A binder for this DUF1857 domain-containing protein has to cover exposed aromatic and aliphatic side chains while accommodating the arginines and glutamates around them. Burying the greasy surface is favorable, but stripping water from the neighboring charges is costly unless they find partners.

The target sequence is: MRTISATVPVNEPGRPDEVHLDRDDVWAGLLDKAQNAVPYVAGMQECTVVERRPDGLVREVVIHGERIREEVVFHPKRRVTFSRHDERATWLIHNDIAEDENGLTLTFSATMEIEEGEEGDGQAARVRVGYLEALRTTLARTRENVAAGSMVSVG

The starting antibody Fv is: VH: EVQLVESGGSVVQPGRALRLSCAASGIKFRKYKMYWVRQAPGKGLEWLGYIDGVDDTAYYADSVKGRFTISRDNSKNTLYLQMNSLRIEDTAVYYCAKDLFRFPDFPLLIGVWGQGTTVTVSS VL: QSVLTQPRSVSGSPGQSVTISCTGTSSNNFGKNDASWYQQHPGKAPKFMIYDGNERTSGVPDRFSGSKSGNTASLIISGLQAEDEADYYCSSNANNNIMVFGGGTQLTVL

The predicted pose of the binder on its target:
């Protein structure tokens, strides 16, 4: 089992024209992604919440033509956890909102079985690259939602 | 170290059948989608299809659909290609290959290739 | 039927750079998909070189890189060496369950 992660700043200093996101904004984006993942996840075709729980939900998704059941746990304004249980593998993902000396950060991480040696290094690299793109997409979609909400009162 | 070794290639007459095998080692075979790809003499690579490891669902290129069958035996770490009604244009080196990653979060991607086995269809 | 178009051949001298293009159809290619690239020396199996646009597999020199502009993916080989003389294939997904290869490009190092 290895943990593979990617982290980006929520508000990059070199982008002064971008809408600023606070922790509540990022949290709303993660909640939307958990319940309505199609706009956020490349290759995702369907996302249906099949059960709601006090601290999470169960969803069924179709990604790259495959139907998958995921259990989702919410840790408000801090973490969303996704888990899959099937005969092939156990797979655990965290989406974490944190803070460093430069402001808010967003981290996606996966704990999974990967092969040893160079094969496993290639698998880990693919996950990390995919997470960098997913992080950027998630923040971009979150900014769009915030901008749309901010524009409603202007009319 | 992942190794894929094809076997079963031979010289056969048109209309005959042939079964190719691919022995896999160095991986948890059942977790990976597996591919067949062929290359006719002097020609490019032609993707033939793949089979999933969990439910044995297989998908085929239109060129071989209905004539070729991909199967696997996870207890033997072996992939098979059953080729029926062989034609002269099926003459090729046949490669097995392994998907890079076992989770559906990523699209299909051929990573590791075998050495190939040669099928010659001639009268 | 390949939906990915590559030039039949390209050539370059040692130390130069060459670019091998891979152009999809207007309806469904590199707008949403990334190319992968395979190298094949005569009599050998293909070798997986580049995936997800520009990620190199282990052992592939950094003089090999990939890029994408519009519906064309490119393999760029800088600092050309004699051992780079080979056939090169791009690949992408036609849909969730079907892969396709380009027709292949023969690189000659003069």
């Amino acid at each position: 089992m290895r943990t593979i992660s990617a982290t980006v700043p929520v508000n990059e200093p070199g982008r002064p024209d971008e809408v600023h996101l606070d922790r509540d904004d990022v949290w709303a984006g993660l909640l939307d992604k958990a319940q309505n993942a199609v706009p956020y996840v490349a290759g995702m075709q369907e996302c249906t919440v099949v059960e709601r729980r006090p601290d999470g939900l169960v969803r069924e998704v179709v990604i790259h033509g495959e139907r998958i059941r995921e259990e989702v746990v919410f840790h408000p304004k801090r973490r969303v956890t996704f888990s899959r249980h099937d005969e092939r593998a156990t797979w655990l993902i965290h989406n974490d909102i944190a803070e460093d000396e430069n402001g808010l950060t967003l981290t996606f991480s996966a704990t999974m079985e990967i092969e040893e040696g160079e094969e496993g290094d290639g698998q880990a690299a693919r996950v990390r690259v995919g997470y960098l793109e997913a992080l950027r997409t998630t923040l971009a979609r979150t900014r769009e939602n915030v901008a749309a909400g901010s524009m409603v009162s202007v009319g | 170290e992942v190794q894929l070794v094809e076997s079963g290639g031979s010289v056969v007459q048109p209309g005959r059948a042939l079964r190719l095998s691919c022995a896999a080692s160095g991986i948890k075979f059942r977790k990976y989608k597996m591919y067949w790809v062929r290359q006719a003499p002097g020609k490019g690579l032609e993707w033939l299809g793949y089979i999933d490891g969990v439910d044995d669902t297989a998908y085929y290129a239109d060129s071989v659909k209905g004539r070729f069958t991909i199967s696997r035996d996870n207890s033997k770490n072996t992939l098979y290609l059953q080729m029926n009604s062989l034609r002269i244009e099926d003459t090729a080196v046949y490669y097995c290959a392994k998907d890079l990653f076992r989770f559906p979060d990523f699209p299909l991607l051929i990573g590791v290739w075998g050495q190939g086995t040669t099928v010659t269809v001639s009268s | 039927q390949s939906v990915l178009t590559q030039p039949r051949s390209v050539s370059g001298s040692p130390g130069q750079s060459v670019t091998i293009s891979c152009t999809g159809t207007s309806s469904n290619n590199f707008g949403k998909n990334d190319a992968s690239w395979y190298q094949q020396h005569p009599g050998k199996a293909p070798k997986f070189m580049i995936y997800d646009g520009n990620e190199r597999t282990s052992g592939v020199p950094d003089r090999f890189s990939g890029s994408k502009s519009g519906n064309t993916a490119s393999l760029i080989i800088s600092g050309l060496q004699a051992e780079d003389e080979a056939d090169y294939y791009c690949s992408s997904n036609a849909n969730n369950n079907i892969m396709v290869f380009g027709g292949g490009t023969q690189l000659t190092v003069l």

All structures and changes in binding here are computed, not measured. Binder residues carry H: or L: for the heavy or light chain, target residues have no prefix, and numbering is sequential along each chain. Each step modifies the template, meaning the best design so far.

The first step is H:I27L + H:F106W. H:I27 only grazes E115, while H:F106, in CDR-H3, lies against the helical residues R126 and V127. Predicted affinity is severely compromised, and the template stays. The variant has no reliable bound structure to inspect. The indole may be too bulky beside the helix, though the edits cannot be separated.

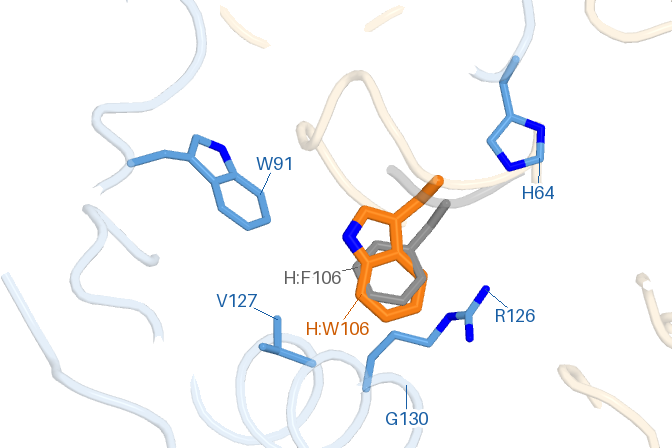
H:F106W near H64, R126 and V127, with the old side chain gray, the new one orange and target residues blue. The close-ups each come from a single predicted structure, whose polar contacts are dashed; the description keeps to bonds found in a majority of the models.

Next comes H:R102F + L:E55Q + L:N96P. H:R102 hydrogen-bonds to the E113 backbone, L:E55 touches V129, and L:N96 touches H64. Predicted binding improves, and this becomes the template. H:F102 rests on W91 and makes a backbone hydrogen bond to R88, while H:F101 gains I114. Both light-chain positions keep their partners. Aromatic packing against W91 is a plausible source of the gain, although any of the edits could contribute.

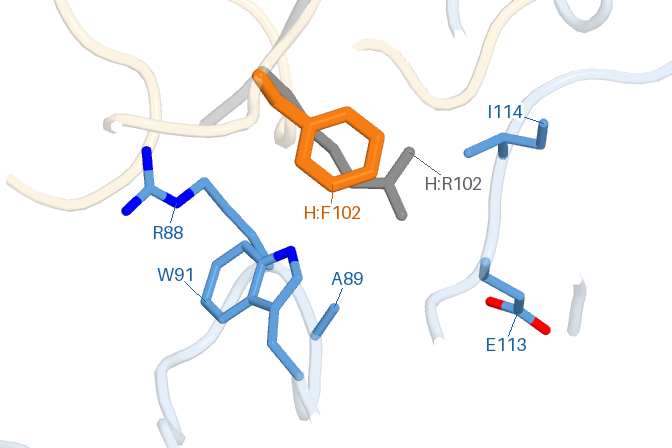
H:R102F with R88, W91, E113 and I114.

In H:F101S + H:L109V, the outgoing phenylalanine contacts M112, I114, Q123 and V127, and the leucine leans on R126. The variant is predicted to engage the target more strongly than the template does, and both edits are kept. H:S101 hydrogen-bonds to R126, which loses its bond to the H:P107 backbone and hardly meets H:V109. Meanwhile H:F102 picks up I114, H:F103 picks up V127, and H:K31 bonds to the E113 backbone. The small serine probably lets its neighbors take over the hydrophobic surface while it satisfies the arginine.

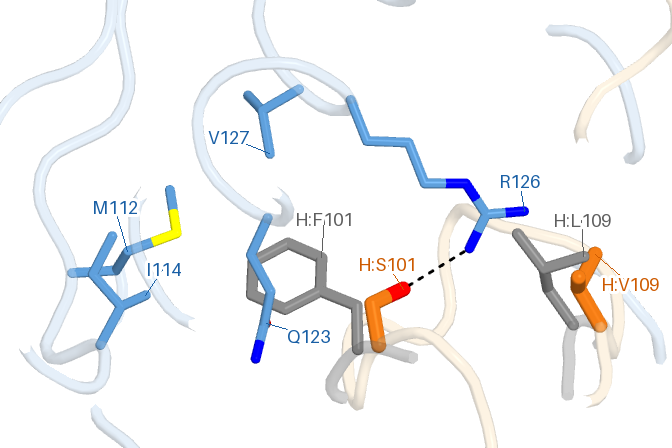
H:F101S + H:L109V with M112, I114, Q123, R126 and V127.

The following step is H:R30K + H:V54P + H:F106D. H:R30 forms a salt bridge with E87, H:V54 sits against E87 and R88, and H:F106 covers R126 and V127. The change badly hurts modelled binding and is dropped. No dependable complex emerges. Aspartate might seem a natural partner for R126, but it would cover V127 poorly, and proline could also distort CDR-H2.

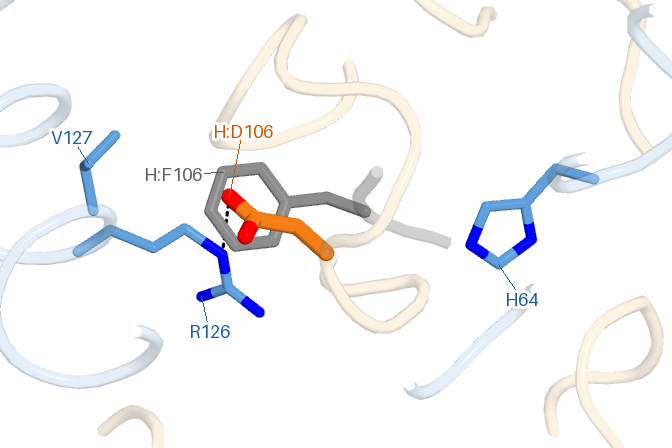
H:F106D with H64, R126 and V127.

H:F103Y + H:P104G + H:P107R reworks the middle of CDR-H3. H:F103 nestles among W91, M112, I114 and V127, H:P104 meets E66, I68 and W91, and H:P107 touches H64. This variant is computed to bind far less strongly than the template, and its placement is uncertain. Removing both prolines probably loosens the loop, and the tyrosine hydroxyl may be costly to bury.

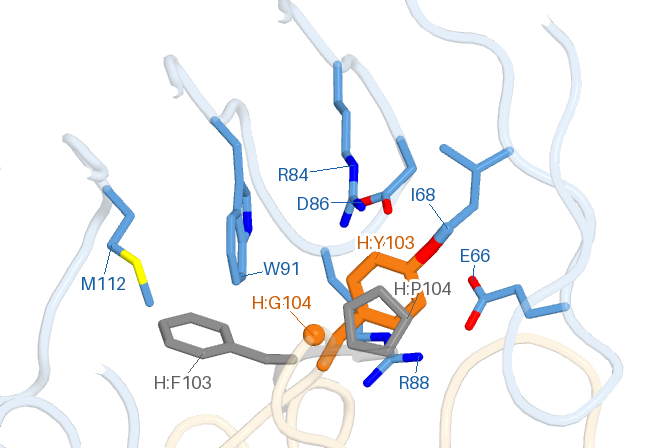
H:F103Y + H:P104G with E66, I68, W91 and M112.

With H:K31E + H:L100I + L:Y51F, the edits fall on a lysine that contacts R88 and the E113 backbone, and on a leucine and a framework tyrosine that both lie against R126. Here the combination sharply lowers predicted binding, so the template stands. Without a trustworthy pose, contacts cannot explain the loss. Reversing a charge near E113 is one suspect, and disturbed packing around R126 is another.

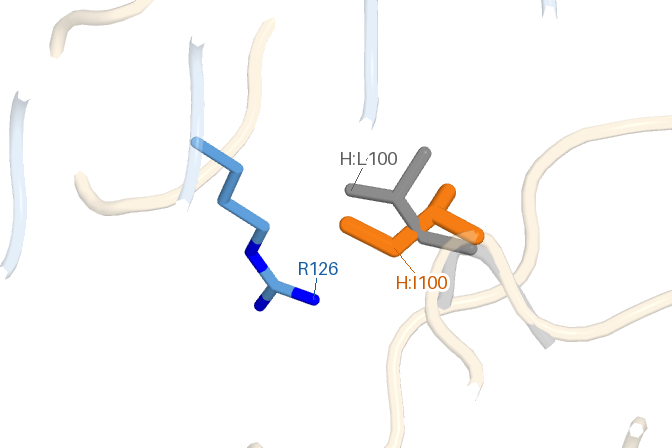
H:L100I beside R126, with the variant laid onto the template's pose.

Then comes H:V54Y + H:F103M + H:F106Y, replacing the valine beside E87 and R88, the phenylalanine on the W91 patch, and the phenylalanine on R126 and V127. Expected affinity is heavily compromised, and nothing is kept. H:Y54 touches only E87, H:M103 holds W91, M112 and V127 but misses I114, and H:Y106 retains the helix contacts. The bond from H:S101 to R126 disappears. Methionine may fill the patch less well than a rigid ring, even with mostly the same neighbors.

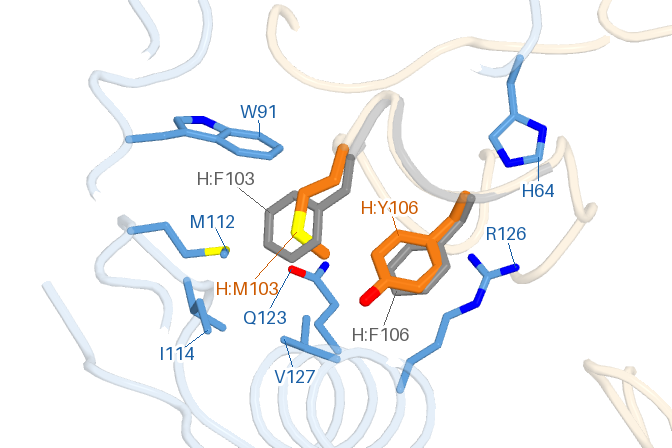
H:F103M + H:F106Y with W91, M112, I114, R126 and V127.

H:L100I + H:F106P alters two residues that rest on R126, the second also on V127. Modelled binding deteriorates greatly, with no convincing bound arrangement, and the pair is discarded. Isoleucine branches close to the backbone and proline restricts it, so either could bend CDR-H3 out of shape. H:L100I has now been in two losing variants, though never alone.

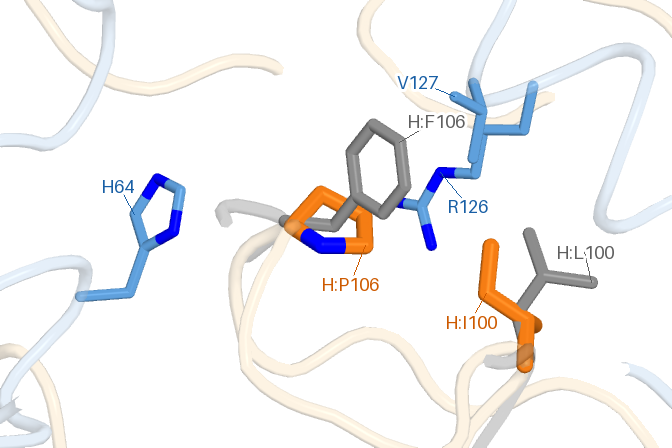
H:L100I + H:F106P with H64, R126 and V127.

In H:V54Y + L:Q55R + L:P96G, the valine contacts E87 and R88, the glutamine V129, and the proline H64. The variant is predicted to engage the target much less strongly than the template does. H:Y54 adds a hydrogen bond to the R88 backbone and L:R55 still reaches V129, but L:G96 only skims H64 and G65, and H:S101 again lets go of R126. The new bond seems insufficient to offset those losses and a more flexible CDR-L3.

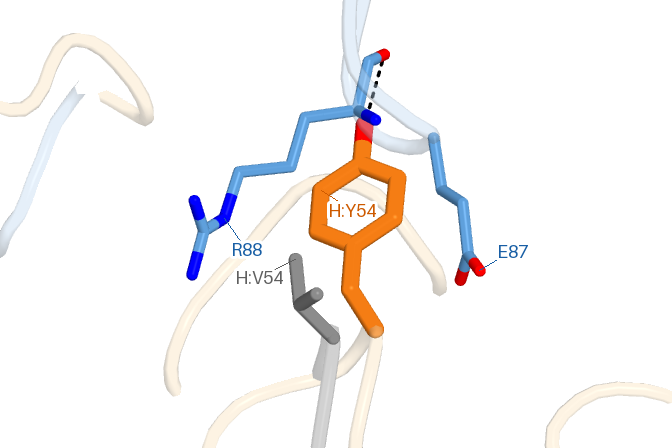
H:V54Y with E87 and R88.

The next step is H:L100D + H:S101Y + H:P104V. The leucine packs against R126, the serine hydrogen-bonds to it, and the proline covers E66, I68 and W91. The change greatly hurts computed binding and is set aside. H:D100 forms a salt bridge with R126, but L:D52 loses its own. H:Y101 finds no lasting partner, and H:V104 touches I63 and I68, leaving E66 and W91. The new acid apparently just displaces an existing partner of R126, while useful contacts are given up.

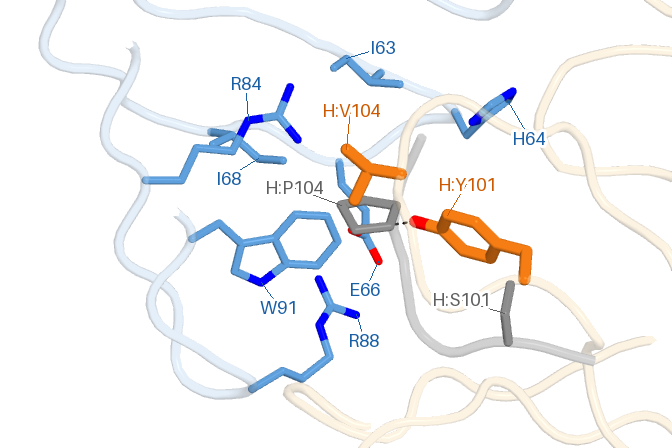
H:S101Y + H:P104V with I63, E66, I68 and W91.

H:V54A + H:F106L trims the side chain beside E87 and R88 and the one on R126 and V127. This variant is expected to bind about as strongly as the template, which is retained. H:A54 keeps only R88. H:L106 preserves the helix contacts and adds a backbone hydrogen bond to H64, while H:Y50 and H:Y59 bond to the backbones of H64 and G65. Bonds from H:Y32 to Q123 and from the H:D105 backbone to H64 are lost, so gains and losses may cancel. An aromatic ring appears unnecessary at H:106.

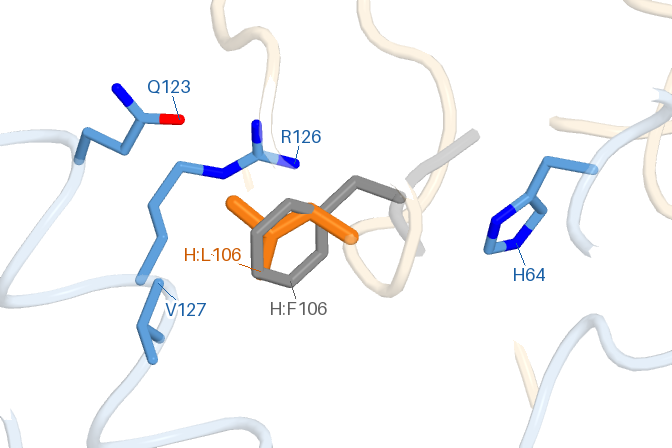
H:F106L with H64, Q123, R126 and V127.

For H:K31Y + H:F102L, the lysine starts against R88 and the E113 backbone, and the phenylalanine against W91, I114 and Q123, with a backbone bond to R88. Here the edits steeply lower predicted binding and are not kept. H:Y31 bonds to the R88 backbone, H:L102 makes only a backbone bond to Q123, and the salt bridge from H:R30 to E87 goes. Lost ring packing is a likely cause, though the CDR-H1 edit may share the blame.

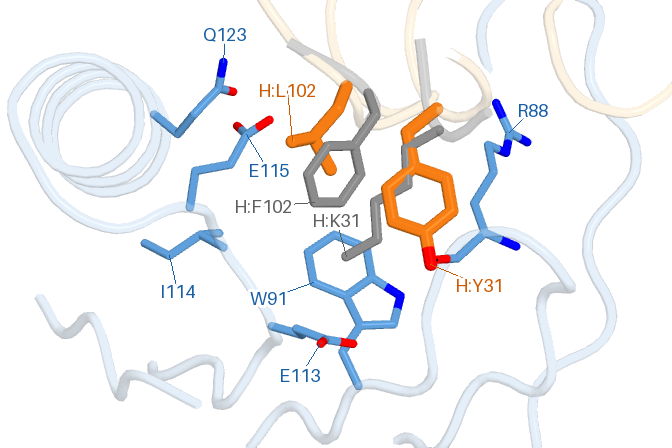
H:K31Y + H:F102L with R88, W91, E113, I114 and Q123.

H:P107G + L:P96K replaces two prolines that lie against H64. Predicted affinity is compromised, though less severely than in the preceding step, and the template stays. H:G107 barely reaches H64 and R126, and L:K96 just brushes Q45 and G65. The proline rings probably offer the histidine a firm surface that flexible residues cannot.

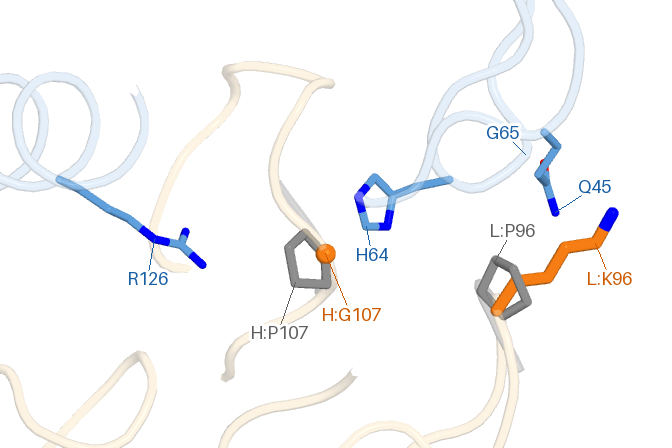
H:P107G + L:P96K with Q45, H64, G65 and R126.

H:L100G + H:F103M changes the leucine on R126 and the ring among W91, M112, I114 and V127. Computed binding deteriorates sharply, and neither edit is carried forward. H:G100 has no stable contact, and H:M103 again misses I114. H:F102 slides from W91 to M112 and V127, and H:S101 loses R126. This spread of effects suggests that the original side chains also hold their neighbors in place.

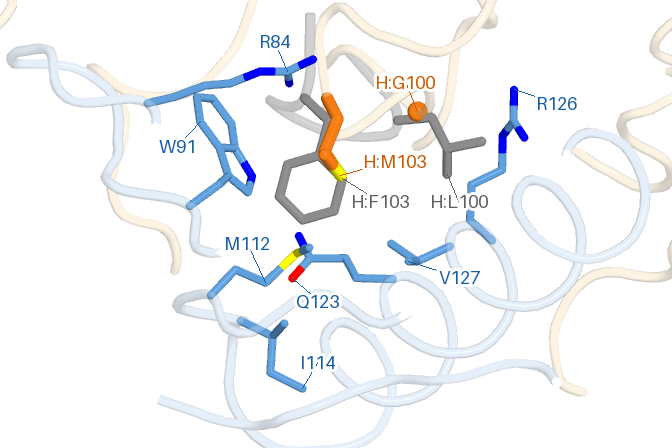
H:L100G + H:F103M with W91, M112, I114, R126 and V127.

In H:D52N + H:F106L + L:N97T, the aspartate sits near the like-charged E66, the phenylalanine covers R126 and V127, and the asparagine has no persistent target contact. The variant is predicted to engage the target more strongly than the template does, and replaces it. H:N52 lies against E66 and hydrogen-bonds to the G65 backbone, and L:T97 touches H64. H:L106, H:Y50 and H:Y59 repeat the bonds to H64 and G65 seen with the earlier leucine variant, while H:K31 and H:Y32 lose bonds to E113 and Q123. Since that earlier variant was neutral, relief of repulsion at E66 is an attractive explanation, but L:T97 and the retained H:V54 could also matter.

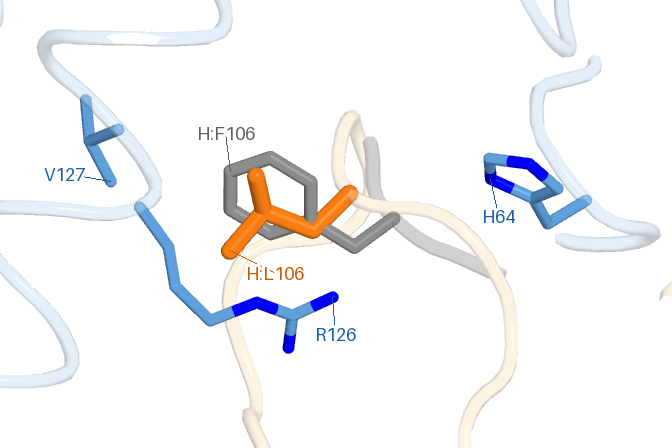
H:F106L with H64, R126 and V127.

This is the best design overall, with a confidently modelled interface and far better predicted binding than the start. It carries H:D52N + H:F101S + H:R102F + H:F106L + H:L109V + L:E55Q + L:N96P + L:N97T.

Its sequence is: VH: EVQLVESGGSVVQPGRALRLSCAASGIKFRKYKMYWVRQAPGKGLEWLGYINGVDDTAYYADSVKGRFTISRDNSKNTLYLQMNSLRIEDTAVYYCAKDLSFFPDLPLVIGVWGQGTTVTVSS VL: QSVLTQPRSVSGSPGQSVTISCTGTSSNNFGKNDASWYQQHPGKAPKFMIYDGNQRTSGVPDRFSGSKSGNTASLIISGLQAEDEADYYCSSNANPTIMVFGGGTQLTVL

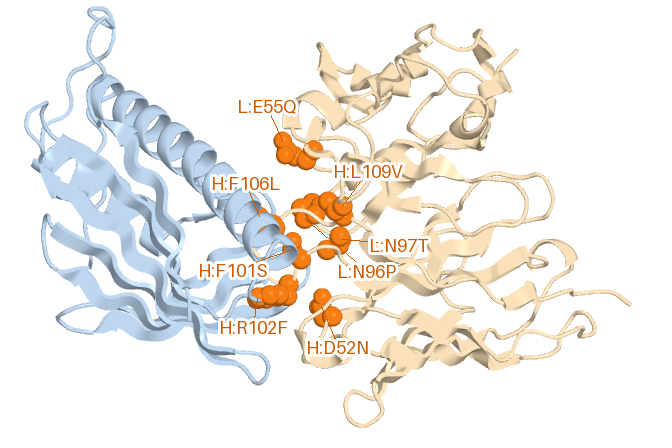
The whole final complex, with the target pale blue, the binder pale orange and side chains that differ from the start as orange spheres.

Because every step combines edits, preferences at single positions remain inferences. The predictions favor a firm hydrophobic center over W91 and its neighbors M112, V127 and I68, supplied by phenylalanines at H:102 and H:103 and proline at H:104. Around R126 they favor leucine at H:100, a small hydrogen-bonding residue at H:101, and the existing L:Y51 and L:D52. H:106 suits a moderately sized nonpolar side chain, leucine or phenylalanine. Along H64 to E66, the favored arrangement has proline at L:96, threonine at L:97, a neutral amide at H:52, and H:Y50 and H:Y59 bonding to the target backbone. Salt bridges from H:K33 to E66 and from H:D105 to R84 complete the interface.

The predictions disfavor combinations that remove interface prolines, replace the central phenylalanines or H:L100, put tyrosine or proline at H:54, or put tryptophan, tyrosine, aspartate or proline at H:106. They give little reason to add a salt bridge or hydrogen bond at the expense of the central packing.